Biochemist: The target is the fourth winged-helix domain of Ardenticatena maritima elongation factor SelB: MDQLLAAFRAHPTRPPSASEAARMVGEDVLDLLIARGDLVRVSADVLFLPETYAQMVERIQALIRERGSVTVAEVRDQLETSRKYAVALLEHLDERRITRRVGDARVLR

The starting design is an 86-residue minibinder: SELDERYEAEIVRRFRALFEEFERNPGVRANKMILKMVREARRMRRELPPHMDLPISDSLNFFANKVLRKAEELRARGEGPEDDGQ

Predicted starting complex, target first:
């Protein structure tokens, strides 16, 4: 458990996948960590530490307030992450009804 | 729909029952109870129709945090287990 969280701290914006995490601690312990809020699941395979998640969501919302909208590429570049994680975050925010897709961009809901 | 509402109510009812079990058994470790909730969530996901999208994970998180808050209250009063037993 501590070894897994250390891995997330070492690479906060490109952390271990859920599949890798489950191999390290087992599905039950992984689901325990998520249920406790020690990790945040944004998609089937993408997890973040809660502090990283909060910072990224705030950055995305701030970008949209400043620019009116944001693209996947802008999120990727501004959060210094990859397209995989940027897409996962934005789709997650759509599902949470924080953002809404308009063409190739997202706006605040 | 009425069916969605029935399933949602059942999800809450099952987690609430586990939380009440925790309240009745202050010697049980928080993580042990939350693990029971995790296993119940997995069972409920298998029971739902494939296309039904219900907030099992949100409800699980809500009740897991109720367990954590209760465990902290008990520990502050000296009434919980001596070791969380992770």

Where do they meet?

Structural biologist: Mainly along a target helix bearing acidic Asp28 and Asp31, hydrophobic Leu32 and Ala35, and basic Arg36, with Glu95 and Arg96 nearby. The binder presents its helices 2 and 3. All structures and binding effects here are computed rather than measured. Each trial makes swaps in the template, the best binder so far.

Biochemist: Does Asn31→Glu/Ile34→Met/Arg42→Lys/Asp58→Gln make the association less stable?

Structural biologist: Yes, far less stable in the prediction, with no reliable pose. The swaps alter contacts with target Leu32 and Arg36, plus Arg42's salt bridges to target Asp28 and Asp31, so this trial can't single out a cause.

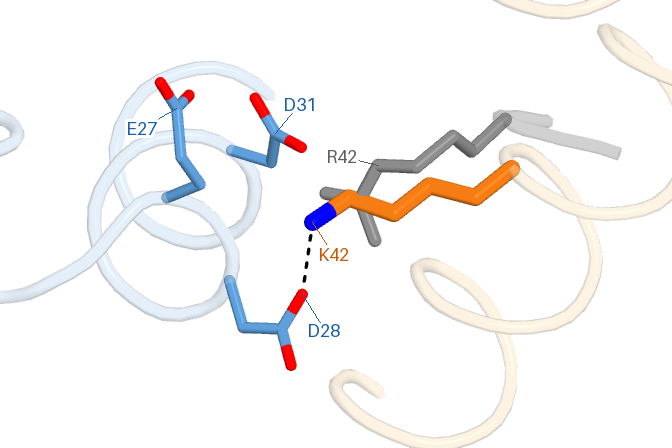
Arg42→Lys near target Glu27, Asp28 and Asp31, with the old side chain gray, the new one orange and target residues blue. The close-ups each come from a single predicted structure, whose polar contacts are dashed; the discussion ignores those that don't recur across predictions.

Biochemist: Is Asn31→Ile alone an upgrade?

Structural biologist: No, it's a large predicted downgrade, without a convincing pose. In helix 2, Asn31 rests against target Leu32 and hydrogen-bonds to Arg36. Isoleucine's side chain can't make that bond, which probably matters.

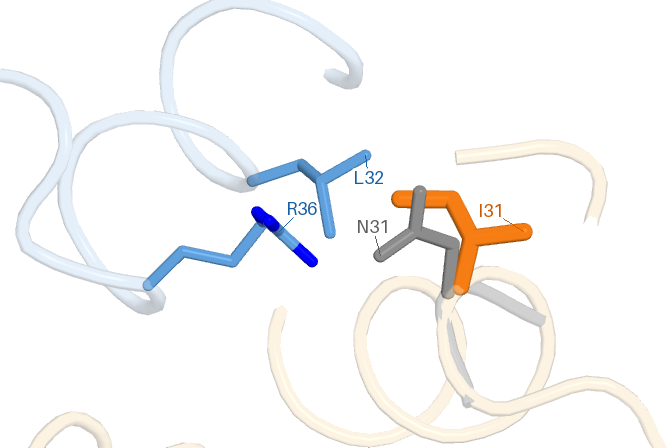
Asn31→Ile overlaid on the template's pose, near target Leu32 and Arg36.

Biochemist: Before I order Arg45→Lys, does it hurt binding?

Structural biologist: No, it's predicted to be essentially neutral. Neither side chain at this helix 2 position steadily touches the target, and the charge is preserved.

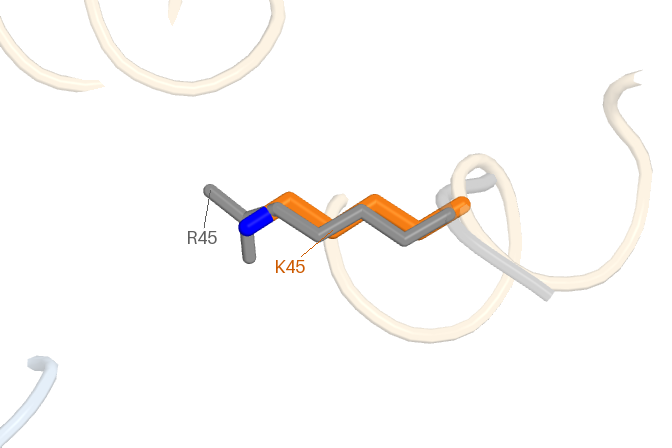
Arg45→Lys, with no target residue close enough to draw.

Biochemist: How does binding shift, if at all, with Leu60→His?

Structural biologist: The prediction shifts sharply downward, and the pose becomes uncertain. Leu60, in helix 3, covers target Ala35. A polar ring is probably a poor partner for that methyl group.

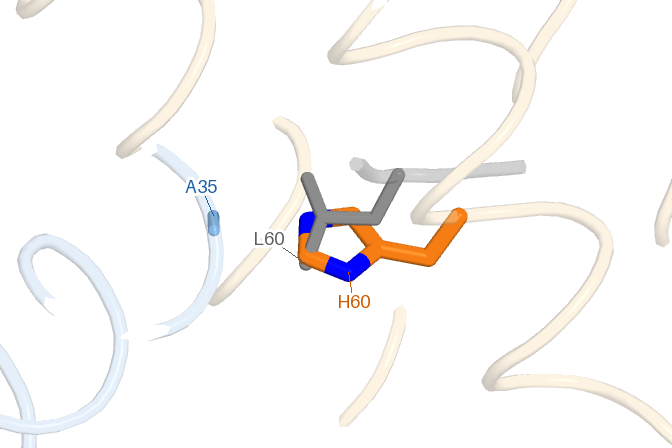
Leu60→His beside target Ala35.

Biochemist: Tell me if Val38→Ile compromises binding.

Structural biologist: No, modelled binding is intact. In helix 2, valine lies against target Asp31, and the larger isoleucine also reaches Leu32 and Ala35. Binder Arg39 loses its salt bridge to target Asp28, however, and the extra packing brings no net gain. The template keeps valine.

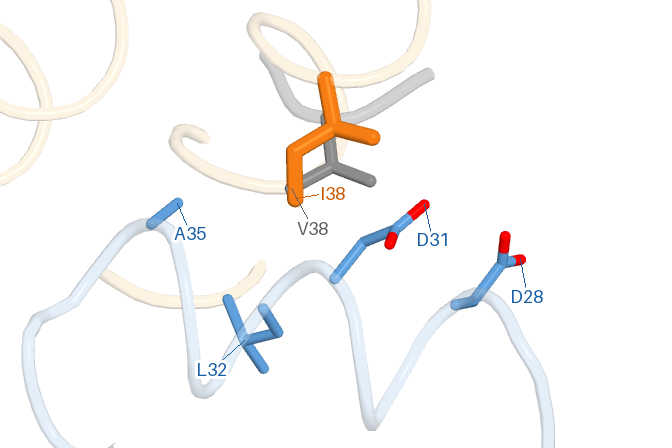
Val38→Ile among target Asp28, Asp31, Leu32 and Ala35.

Biochemist: Does Leu60→Gln destabilize the complex?

Structural biologist: Yes, it's computed to be less stable. Glutamine only grazes target Ala35, and binder Asn61 loses its hydrogen bond to that residue's backbone. Both polar replacements fare worse, suggesting this spot needs hydrophobic packing.

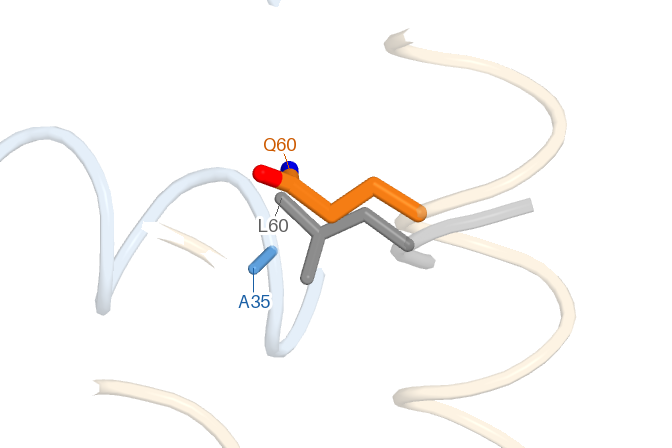
Leu60→Gln beside target Ala35.

Biochemist: Does Ile34→Met/Arg39→Gly/Arg42→Glu/Asp58→Ser improve on the template?

Structural biologist: No, it's a steep predicted downgrade, with no dependable pose. Both arginines facing the target's aspartates disappear, Glu42 could repel those acids, and glycine tends to loosen helices. Any of the swaps might contribute.

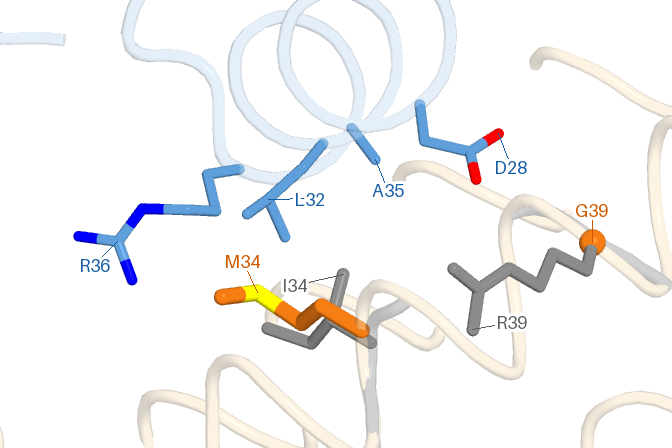
Ile34→Met/Arg39→Gly overlaid on the template's pose, near target Asp28, Leu32, Ala35 and Arg36.

Biochemist: Would Ile34→Met by itself hurt?

Structural biologist: Yes, predicted binding suffers badly. Methionine keeps this helix 2 position's contact with target Leu32 and adds Arg36, while binder Leu54 gains target Glu95. The contacts don't explain the loss; perhaps the stiffer, branched isoleucine fits better. This swap could also account for much of the damage in both earlier combinations containing it.

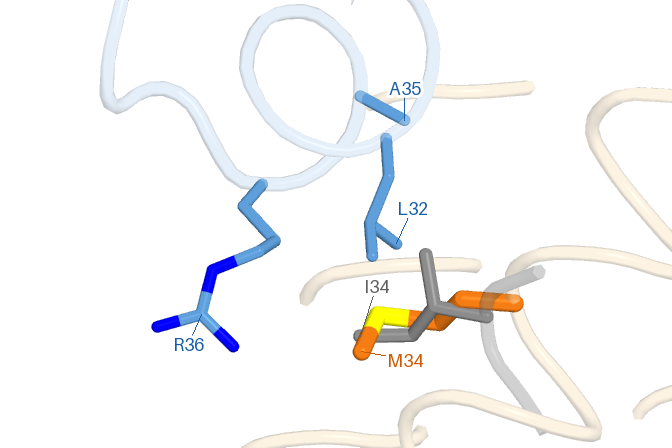
Ile34→Met near target Leu32, Ala35 and Arg36.

Biochemist: Which way does binding move with Arg13→Glu/Arg16→Glu/Asn65→Gln/Glu82→Ala?

Structural biologist: Upward, by the prediction, so this becomes the template. In helix 3, Asn65 only brushes target Ala35 and Arg36, whereas the longer glutamine hydrogen-bonds to Arg36's backbone. Binder Leu54 also settles against target Glu95. Positions 13 and 16 in helix 1 and 82 in a loop make no lasting target contact. Gln65 is a plausible contributor, but its effect isn't isolated.

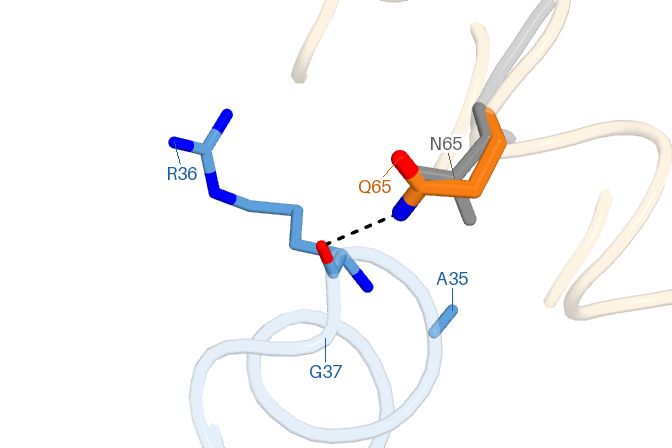
Asn65→Gln near target Ala35, Arg36 and Gly37.

Biochemist: On this template, does Arg45→Lys compromise binding?

Structural biologist: No, predicted binding holds. Position 45 again stays clear of the target. Binder Leu35 loses a contact with target Leu32 at no evident cost, and Arg45 stays.

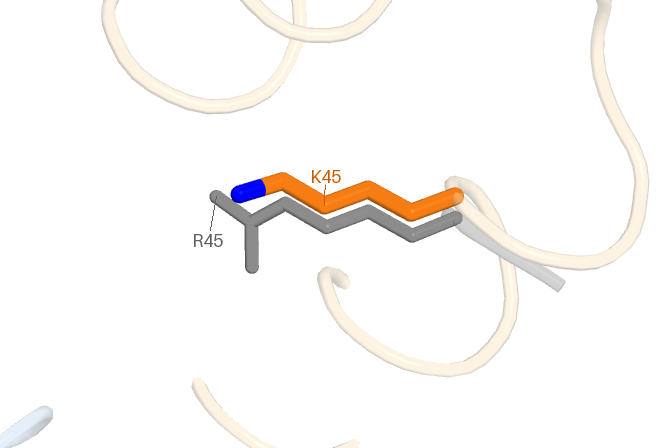
Arg45→Lys on the updated template, with no target residue in range.

Biochemist: Is the association less stable with Asn31→Val/Leu54→Asn/Leu60→Glu/Leu68→Lys?

Structural biologist: Yes, much less in the model, and no trustworthy pose emerges. Valine can't hydrogen-bond to target Arg36, and the leucines against target Glu95, Ala35 and Arg36 all turn polar or charged. That fits the earlier losses at 31 and 60, though the blame can't be divided.

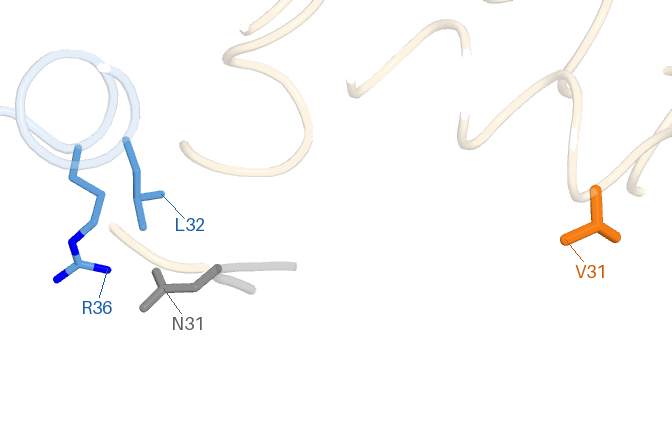
Asn31→Val overlaid on the template's pose, near target Leu32 and Arg36.

Biochemist: Is His51→Asn an upgrade?

Structural biologist: No, it's a predicted sideways move and isn't kept. Neither residue at this helix 3 position engages the target. Binder Leu54 picks up target Arg96, while binder Leu35 lets go of target Leu32.

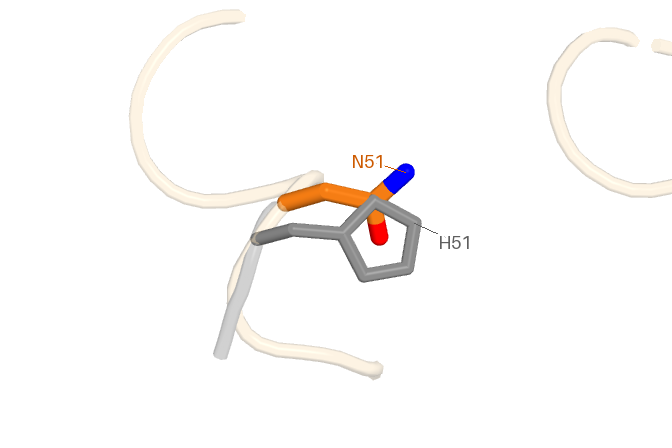
His51→Asn, with no target residue near enough to show.

Biochemist: Before Leu68→Asn goes on the order sheet, does it hurt?

Structural biologist: Yes, binding is expected to suffer. Leu68, in helix 3, lies against target Arg36, whose long side chain offers a partly nonpolar surface. The polar asparagine hardly reaches it, which probably explains the drop. Binder Leu35 also slips off target Leu32, as it does in neutral trials.

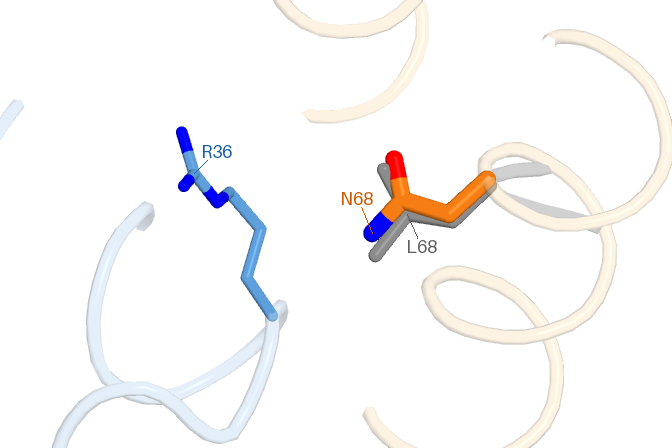
Leu68→Asn beside target Arg36.

Biochemist: How does binding respond to Pro55→Phe?

Structural biologist: It's predicted to shift upward, making this the new template. Neither residue steadily contacts the target. Neighboring binder Leu54 gains target Arg96 and binder Leu35 loses target Leu32, but His51→Asn does the same without benefit, so the contacts don't explain it. Replacing proline, which lacks a backbone amide hydrogen, may steady helix 3.

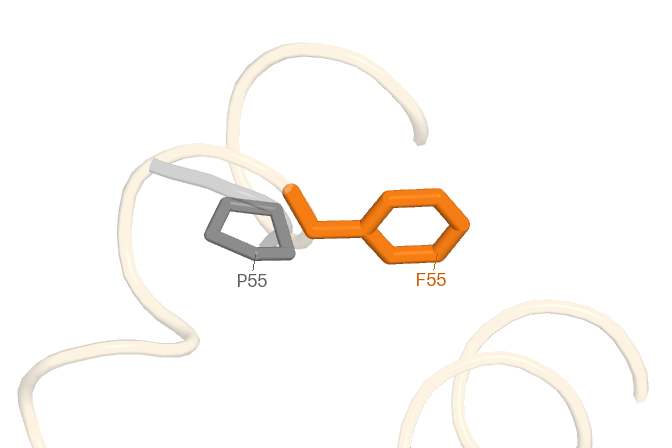
Pro55→Phe, with no target residue within drawing distance.

Biochemist: Does Leu35→Met/Arg39→His/Arg42→Tyr/Asp58→Asn compromise binding?

Structural biologist: Yes, severely, according to the prediction. Met35 adds target Leu32 to its Asp28 contact, but His39 scarcely meets Asp28, and Tyr42 replaces salt bridges to target Asp28 and Asp31 with hydrogen bonds and packing. Asn58 gives up the salt bridge that the template's Asp58 now makes with target Arg96. The lost charge pairs are likely culprits.

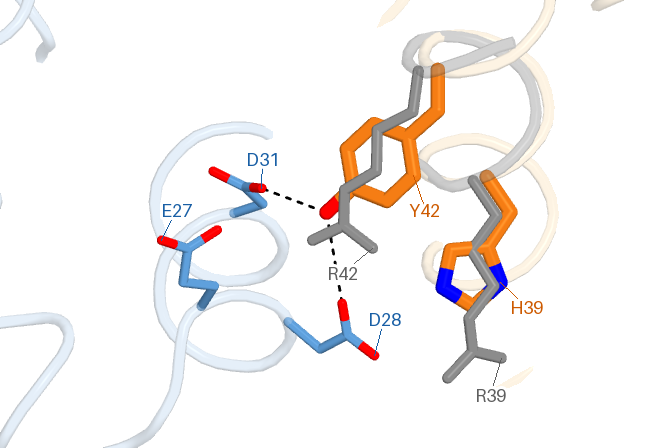
Arg42→Tyr/Arg39→His near target Glu27, Asp28 and Asp31.

Biochemist: Does Arg39→Asn make the complex less stable?

Structural biologist: No, computed stability is about the same. The salt bridge from helix 2 to target Asp28 vanishes and asparagine makes no steady contact, so that bridge seems dispensable, perhaps because binder Arg42 also pairs with Asp28.

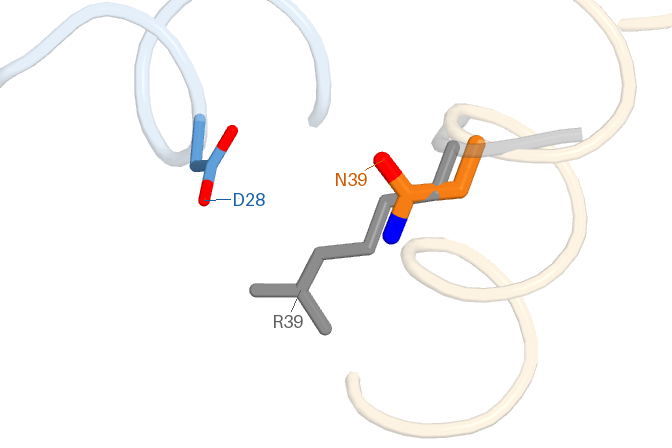
Arg39→Asn near target Asp28.

Biochemist: Is Arg39→His alone a step up?

Structural biologist: No, it's another sideways move in the prediction, and Arg39 stays. Histidine trades the salt bridge for a hydrogen bond to target Asp28. This swap alone therefore doesn't explain the loss in the earlier combination.

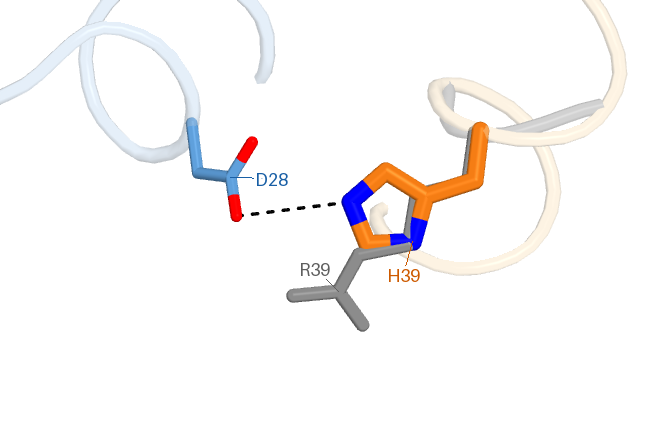
Arg39→His beside target Asp28.

Biochemist: If I order Asp58→His, does binding suffer?

Structural biologist: Yes, the predicted loss is large. Helix 3 forfeits its salt bridge to target Arg96, and binder Leu54 comes away from target Glu95 and Arg96. Binder Gln65 gains a hydrogen bond to target Ala35's backbone, which doesn't compensate. The acid seems to anchor this side of the interface.

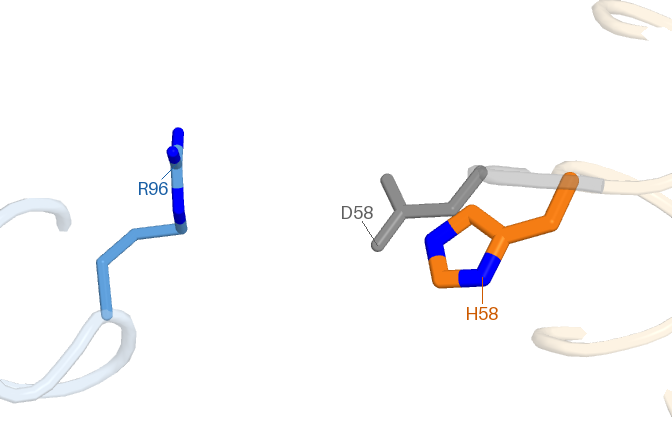
Asp58→His near target Arg96.

Biochemist: How does binding shift with Ile34→Val/Val38→Ala/Arg42→Tyr/Gln65→Arg?

Structural biologist: Far downward in the model, with no credible pose. Smaller residues at 34 and 38 probably thin the packing on target Leu32 and Asp31, tyrosine removes Arg42's charge, and Arg65 puts a positive charge near target Arg36. Their separate effects are unknown.

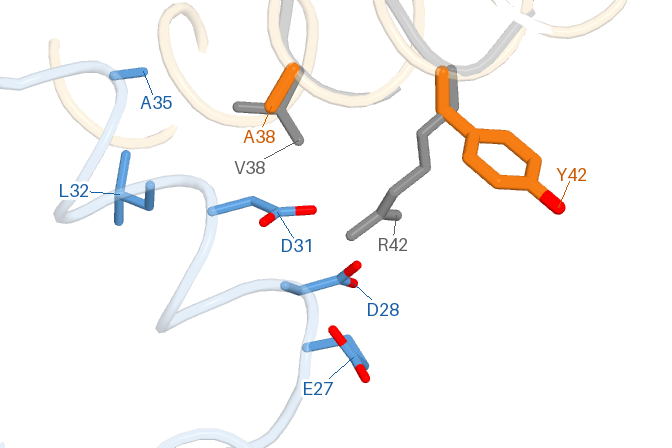
Arg42→Tyr/Val38→Ala overlaid on the template's pose, near target Glu27, Asp28, Asp31, Leu32 and Ala35.

Biochemist: Which design is best overall?

Structural biologist: The one carrying Arg13→Glu/Arg16→Glu/Pro55→Phe/Asn65→Gln/Glu82→Ala. Its modelled interface is confident, and its predicted binding is far better than the starting design's: SELDERYEAEIVERFEALFEEFERNPGVRANKMILKMVREARRMRRELPPHMDLFISDSLNFFAQKVLRKAEELRARGEGPADDGQ

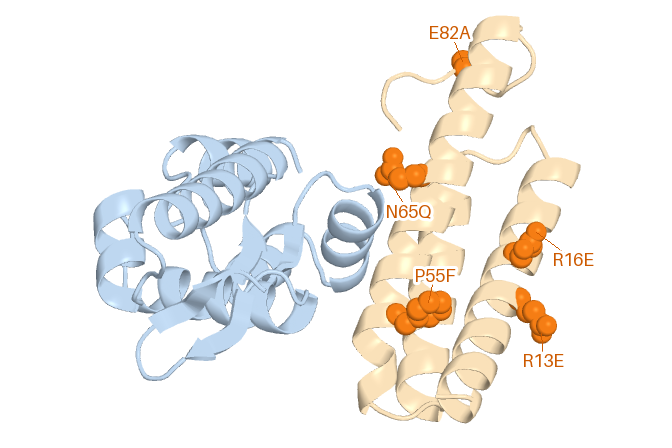
The final complex, with the target pale blue, the binder pale orange and side chains that differ from the start as orange spheres.

Biochemist: So what does this target want from a binder?

Structural biologist: The predictions favor hydrophobic packing bordered by well-matched polar groups. Keep binder Ile34 on target Leu32, Leu60 on Ala35 and Leu68 on Arg36, with valine or isoleucine at 38 against Asp31. Around them, retain binder Asn31 for its hydrogen bond to target Arg36, and Asp58 for its salt bridge to Arg96. Binder Asn61 and Gln65 reach the target's backbone, and Arg42 pairs with target Asp28 and Asp31, though none is tested alone. Phenylalanine is favored over proline at 55, while 39, 45 and 51 tolerate the substitutions tried.

The predictions argue against polar residues at 60 and 68, a branched hydrophobic residue at 31, methionine at 34 and losing the acid at 58. Extra contacts alone don't guarantee better predicted binding.